Designing a nanobody against a Vibrio TetR/AcrR family protein

The surface this nanobody covers is a largely acidic stretch of helix and a neighbouring loop, with a few nonpolar side chains among the charges. It belongs to a TetR/AcrR family transcriptional regulator C-terminal domain-containing protein from Vibrio. All structures and binding outcomes here are computed rather than measured.

Target: MALIYNPSISVEQQLADYLLQKLDFLYHDFGMPLAKMVIGEFIRAPELSEKYLHQLQNHDDKLEQWFADAIEDRKLKMQDPAQMSSMLMCLLNGNFMWPQLVANQEIPSRERRKQIIADIVQLFLDGYRCH

Starting nanobody: QVQLVESGGGLVQPGRSLRLSCAASGYTEDFKWRAWYRQAPGKQRELVASIYKEKSANYADSVKGRFTISRDNGKNTVYLQMNSLKPEDTAVYYCNVNSGDYWGQGTQVTVSS

Predicted structure:
């Protein structure tokens, strides 16, 4: 997945496209059965999960750099890009990962993903957009 | 235990310059976010300048063009060069890393005739 800040495209569109690509990877390349197995292993073996969670939590440098570039372009408020990435991922995972992992919900249709992601992006930008 | 120590503050006349330093110790990770905040008496602490990694520097409008944030490559030190100082820059200046996880004790900057 590539994410390079483009000042000629709206931050809404760039974030929405990135989140859709991230969901396509989770749902259709990686797959929820494998995700359940990996998370179950982390829960069963806490010492192992600490190591892997540390590694996973440090791996979204592309989104952090995208935020840093958007802040420099004065599209977003001056704040820590890692914090912004964490907040955005919480919104994504709360809608598209946790219900499927722990409540056995079906993955949403592509049309519903687009609508929910648009709502997530709008909510996020209402908090972080420059005025 | 991470410790941040600010230095370089002082009393100066308007129009003069100061260079603040923030030295970090007691940690093993490379913090990507580093920032300078200031707090004048009776006011809320405000973000003055930030740097992400070694390139993405940003400034509050009130200091843009006068202040420059930088960091030392391979060292855990962040700097704030403050030029053309004004009385309204009078405050305690704090360095911060990792989105507020770590703060220094602060260094006083007073700009007065």
């Amino acid at each position: 997945m590539a994410l390079i800040y483009n000042p000629s495209i709206s931050v809404e569109q760039q974030l929405a496209d990135y989140l859709l690509q991230k969901l396509d990877f989770l749902y259709h390349d990686f797959g929820m059965p494998l995700a359940k197995m990996v998370i179950g292993e982390f829960i069963r073996a806490p010492e192992l999960s600490e190591k892997y969670l540390h590694q996973l939590q440090n791996h979204d440098d592309k989104l952090e750099q995208w935020f840093a570039d958007a802040i420099e372009d004065r599209k977003l408020k001056m704040q820590d890009p890692a914090q912004m990435s964490s907040m955005l991922m919480c919104l994504l995972n709360g809608n598209f990962m946790w219900p499927q992992l722990v409540a056995n919900q079906e993955i949403p249709s592509r049309e519903r993903r687009k609508q929910i992601i648009a709502d997530i992006v709008q909510l996020f930008l209402d908090g972080y957009r420059c005025h | 235990q991470v410790q941040l120590v600010e230095s370089g503050g002082g009393l100066v006349q308007p129009g003069r310059s100061l260079r603040l330093s923030c030295a970090a110790s007691g940690y093993t990770e490379d913090f990507k976010w580093r920032a300078w905040y200031r707090q004048a008496p009776g006011k809320q602490r405000e973000l003055v300048a930030s740097i992400y990694k070694e390139k993405s520097a940003n400034y509050a409008d009130s200091v843009k063009g006068r202040f420059t944030i930088s960091r030392d490559n391979g060292k855990n030190t962040v700097y704030l060069q403050m030029n053309s100082l004004k009385p309204e820059d009078t405050a305690v200046y704090y360095c911060n890393v990792n989105s507020g996880d770590y703060w220094g004790q602060g260094t006083q900057v007073t700009v007065s005739s």

Numbering is sequential along each chain, with no antibody scheme applied. Initially, binder Lys32 forms salt bridges with target Asp61 and Glu64, binder Trp33 lies against target Gln79, Asp80 and Pro81, and binder Tyr52 touches target Glu64, Ala68 and Pro81. Each variant is made from the incumbent, the best design so far, and compared with it.

Does p.Gly100Ser, in CDR3, do anything to binding at all?

Prediction: Yes, it strengthens modelled binding, and the variant becomes the incumbent. Neither residue touches the target steadily. Elsewhere, binder Ser50 meets target Met78 and binder Ser56 gains a hydrogen bond to target Glu72. Serine, being less flexible than glycine, may act indirectly through the loop's shape.

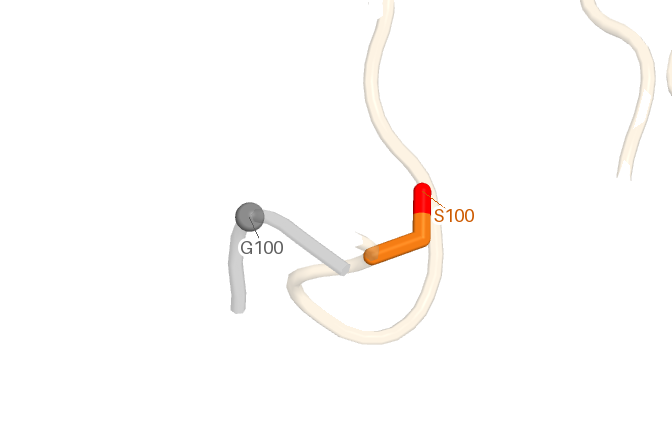
The p.Gly100Ser swap, old binder laid onto the new pose, with old in gray, new in orange and no target residue (otherwise blue) close enough to draw. Each close-up shows one of several predicted models, with close polar atoms joined by dashes; the text counts only contacts that most of the models share.

Is p.Ser56Arg, in CDR2, a good or bad idea for binding?

Prediction: Bad idea; computed binding drops, and the incumbent stays. Serine's hydrogen bond and snug contact with target Glu72 give way to salt bridges with target Asp69 and Glu72. The charges match, but arginine's length and flexibility may cost more than exposed salt bridges repay.

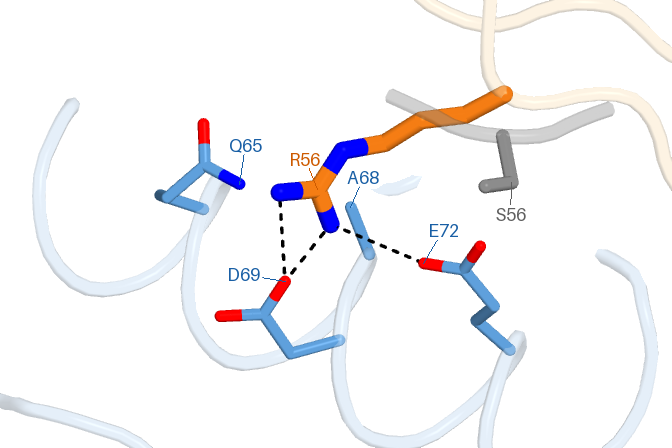
The p.Ser56Arg swap beside target Gln65, Ala68, Asp69 and Glu72.

Is the nanobody a worse binder than the incumbent after p.Ser56Asn?

Prediction: No, it is expected to bind better, and the swap is kept. Where serine bonds only to target Glu72, asparagine hydrogen-bonds to Gln65, Asp69 and Glu72 and rests against Ala68. Its short, neutral amide both donates and accepts hydrogen bonds, which probably suits this polar helix face.

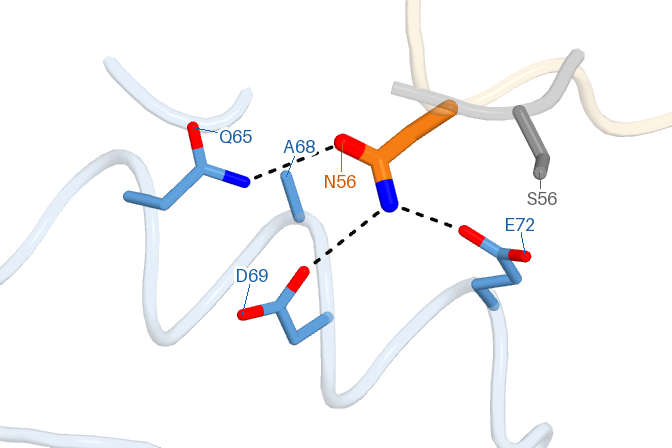
The p.Ser56Asn swap beside target Gln65, Ala68, Asp69 and Glu72.

Does p.Ser99Glu, in CDR3, affect binding at all?

Prediction: Yes, it weakens predicted binding, so serine stays. Binder Ser99 hydrogen-bonds to target Asp80. Glutamate spreads across target Gln79, Asp80 and Gln83 and bonds to the Asp80 backbone, but placing one acid beside another plausibly outweighs the broader contact.

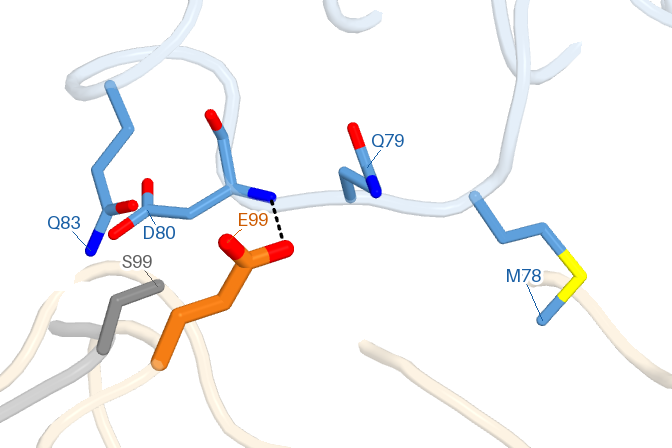
The p.Ser99Glu swap beside target Met78, Gln79, Asp80 and Gln83.

How about p.Glu29Phe with p.Phe31Ile, both in CDR1: good idea or bad?

Prediction: Good idea; modelled affinity rises, and both swaps join the incumbent. Neither position holds a steady target contact before or after, although binder Ser99 now touches target Gln83. Shedding a negative charge or reshaping the loop might help, but the contacts do not settle why, and neither swap can be credited alone.

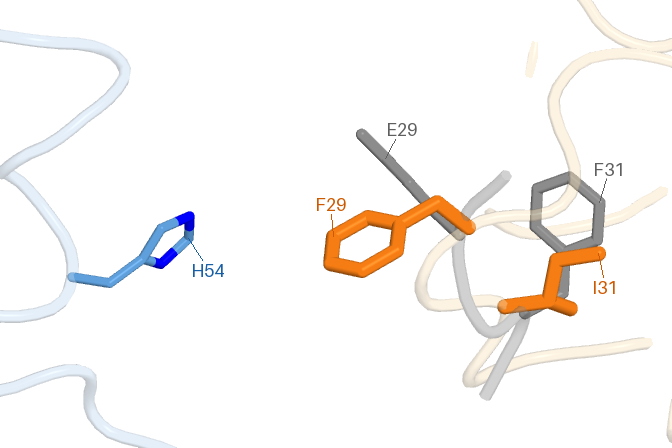
The p.Glu29Phe and p.Phe31Ile swaps with target His54.

Does p.Ala57Thr, in CDR2, leave a worse binder than the incumbent?

Prediction: No, computed binding is about the same, and the incumbent stands. Alanine has no lasting contact, and threonine only grazes target Glu72. Binder Asn56 also settles against that glutamate, without evident benefit.

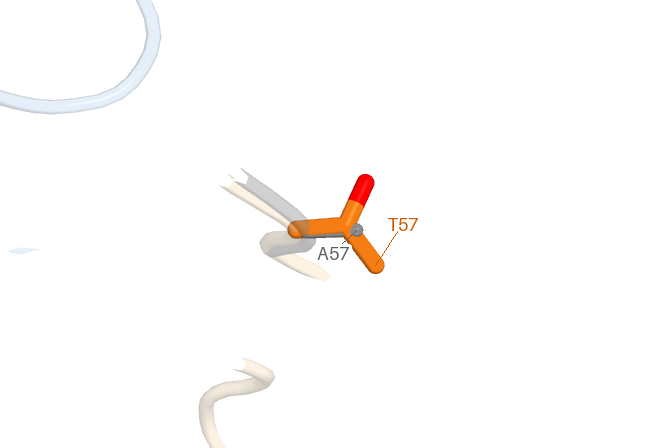
The p.Ala57Thr swap, with no target residue near enough to draw.

Do p.Lys53Ala and p.Asn56Asp, together in CDR2, do anything to binding?

Prediction: Yes, they greatly weaken modelled binding and are discarded. Binder Lys53 gives up a faint contact with target Asp61. Binder Asp56 loses asparagine's network, leaving a backbone hydrogen bond with target Glu72 and a like charge close to it. Binder Tyr52 also loses packing against target Glu64 and Gln65, while binder Ser99 gains a hydrogen bond to target Gln83. Both swaps make the loop more negative against an acidic helix, so repulsion is a likely cause, though their shares are unknown.

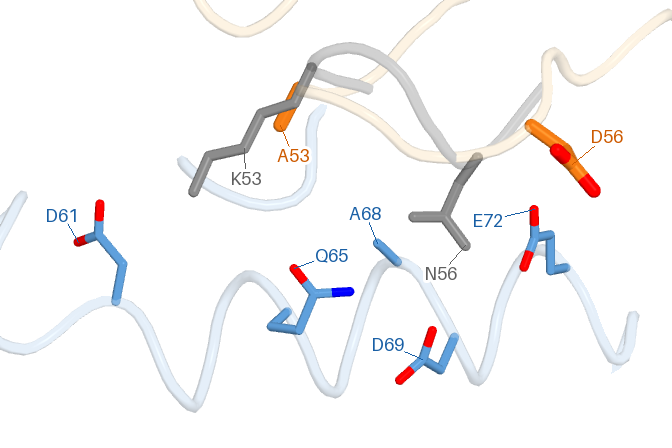
The p.Lys53Ala and p.Asn56Asp swaps beside target Asp61, Gln65, Ala68, Asp69 and Glu72.

Is p.Arg34Met in CDR1, paired with p.Ala57Thr in CDR2, a good or bad idea?

Prediction: Neither, really. Predicted binding holds steady, and the pair is not kept. Binder position 34 has no stable target contact with either side chain, and Thr57 again just brushes target Glu72.

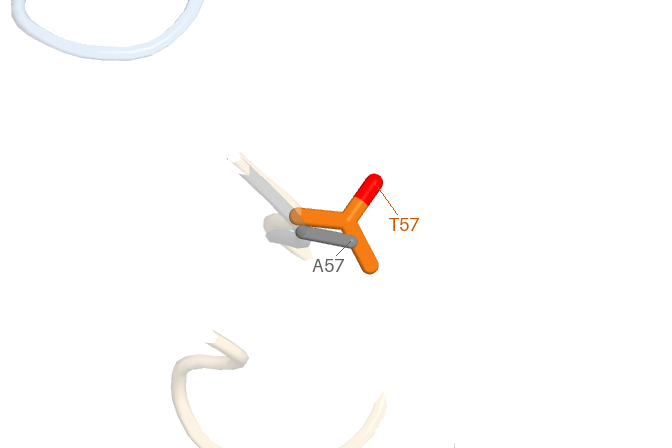
The p.Ala57Thr swap in this pair, with no target residue near enough to draw.

Is the nanobody worse than the incumbent after p.Asn58Ala, in CDR2?

Prediction: No, it is expected to bind about as well, and asparagine stays. Binder Asn58 lies against target Ile71 and Met78, whereas alanine reaches only Met78. The amide and its contact with Ile71 appear dispensable.

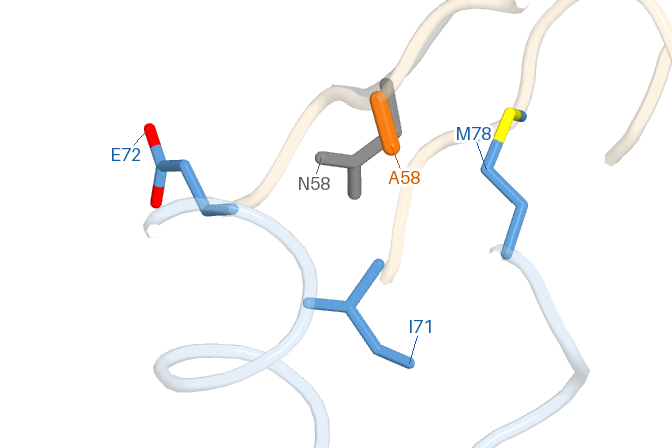
The p.Asn58Ala swap beside target Ile71, Glu72 and Met78.

Does p.Ser50Met, in CDR2, change binding at all?

Prediction: Not really; it is neutral in the model and is not adopted. Serine only skims target Met78, while methionine fits against target Ile71, Met78 and Gln79. The added nonpolar contact may be offset by the cost of holding a flexible side chain still.

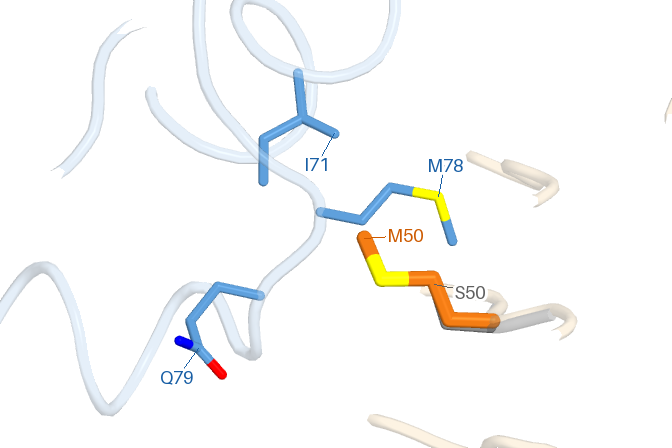
The p.Ser50Met swap beside target Ile71, Met78 and Gln79.

What of p.Tyr52Arg, in CDR2: good or bad for binding?

Prediction: Bad; computed binding drops sharply, and the incumbent stays. Binder Tyr52 hydrogen-bonds to target Glu64 and nestles against Glu64, Gln65, Ala68 and Pro81. With arginine, the nanobody cannot be placed reliably on the target. A complementary charge apparently cannot substitute for the flat ring and its hydroxyl.

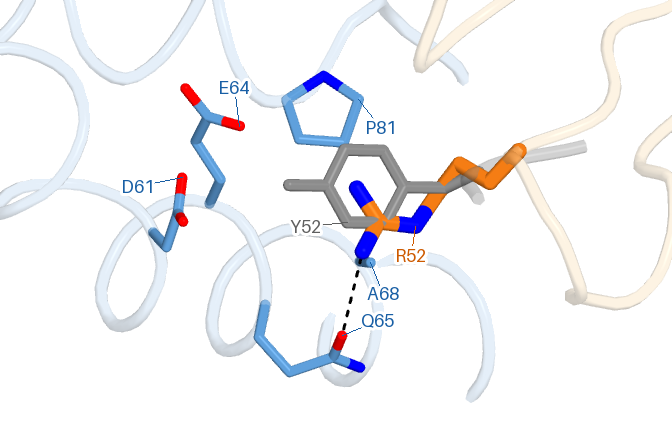
The p.Tyr52Arg swap with target Asp61, Glu64, Gln65, Ala68 and Pro81.

Is the nanobody a worse binder than the incumbent after p.Tyr52Gly?

Prediction: Yes, it is predicted to bind far worse, and the swap is dropped. Glycine has no side chain to replace tyrosine's packing or its hydrogen bond to target Glu64, and no dependable binding arrangement emerges. The swap probably leaves a gap and may loosen CDR2.

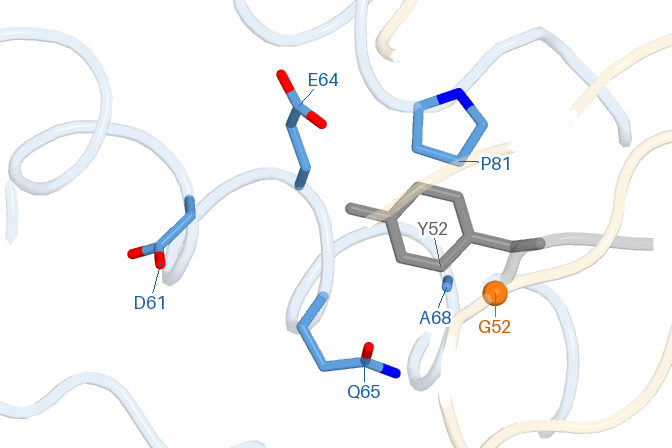
The p.Tyr52Gly swap with target Asp61, Glu64, Gln65, Ala68 and Pro81.

Does p.Tyr52Val make any difference to binding?

Prediction: Yes, it severely weakens modelled binding, so tyrosine remains. The complex is again too uncertain to assign new contacts. Valine is nonpolar but short, branched and without a hydroxyl, which suggests that hydrophobicity alone is insufficient beside target Ala68 and Pro81.

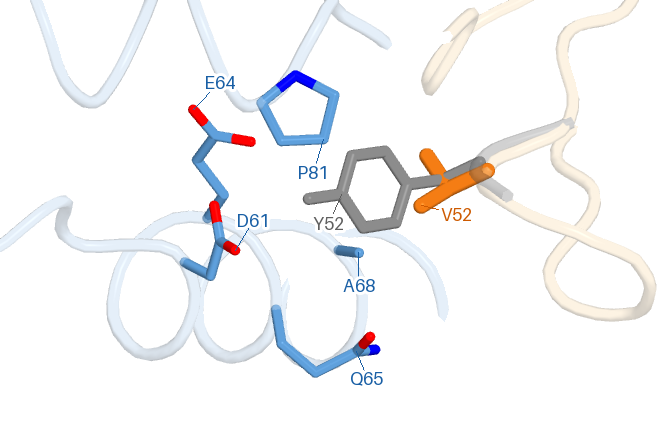
The p.Tyr52Val variant laid onto the earlier design's pose, with target Asp61, Glu64, Gln65, Ala68 and Pro81.

Are p.Asn56Ser in CDR2 and p.Ser100Gly in CDR3 a good or bad idea together?

Prediction: Bad idea; expected binding falls steeply, and neither is kept. Asparagine's hydrogen bonds give way to serine's glancing contacts with target Gln65, Ala68 and Glu72. Binder position 100 still has no steady contact, but neighbouring Ser99 trades its hydrogen bond to target Asp80 for one to Gln83. The pair undoes two separately favorable swaps, so both plausibly contribute.

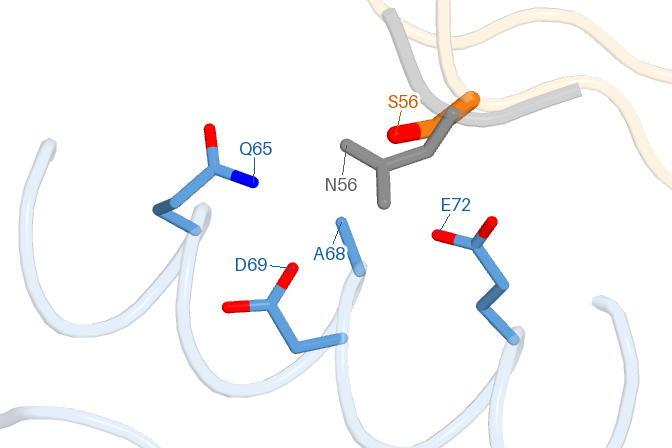
The p.Asn56Ser swap beside target Gln65, Ala68, Asp69 and Glu72.

Do p.Asn58Ala in CDR2 and p.Asn98Asp in CDR3 leave a worse binder than the incumbent?

Prediction: No, computed binding is much the same, and the incumbent stands. Binder position 58 again loses target Ile71 and keeps Met78, while position 98 scarcely reaches target Asp80 as either residue. Binder Tyr59 gains a backbone hydrogen bond with target Arg74, with no evident net gain.

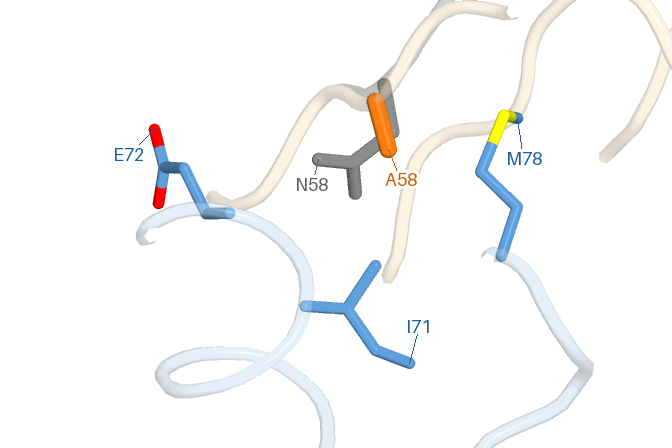
The p.Asn58Ala swap in this pair, beside target Ile71, Glu72 and Met78.

The best design overall carries p.Glu29Phe, p.Phe31Ile, p.Ser56Asn and p.Gly100Ser. It is predicted to bind far better than the starting nanobody, with moderate confidence in the modelled interface.

Final nanobody: QVQLVESGGGLVQPGRSLRLSCAASGYTFDIKWRAWYRQAPGKQRELVASIYKEKNANYADSVKGRFTISRDNGKNTVYLQMNSLKPEDTAVYYCNVNSSDYWGQGTQVTVSS

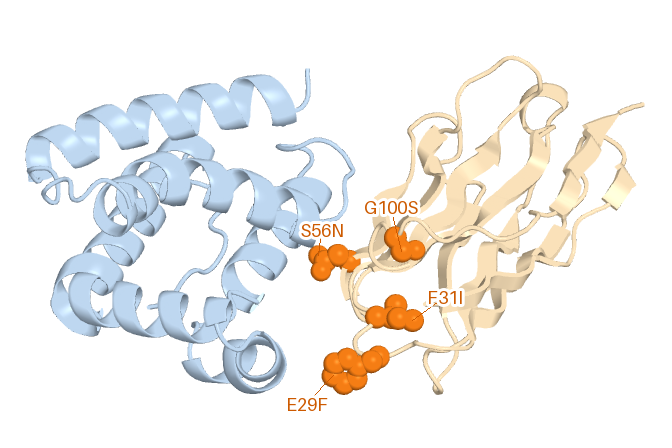
The whole final complex, target pale blue and binder pale orange, with side chains that differ from the start as orange spheres.

Against this target, the predictions favor tyrosine at binder position 52, spanning the helix and target Pro81, and a compact, neutral amide at 56, bonding to target Gln65, Asp69 and Glu72. They prefer small, uncharged serine to glutamate at binder position 99, beside target Asp80. Away from direct contact, they favor binder Ser100 and the pair Phe29 and Ile31.

The modelled interface also retains binder Lys32 and Trp33, along with framework contacts from binder Leu47 to target Met78 and from binder Asp61 to target Arg74, although no variant tests these positions. Extra bulk at binder position 50 or 57 brings no predicted gain. The predictions argue against replacing binder Tyr52 with a small or basic residue, adding negative charge directly against the target's acids, and assuming that an acidic surface will reward arginine, which fares worse at both 52 and 56.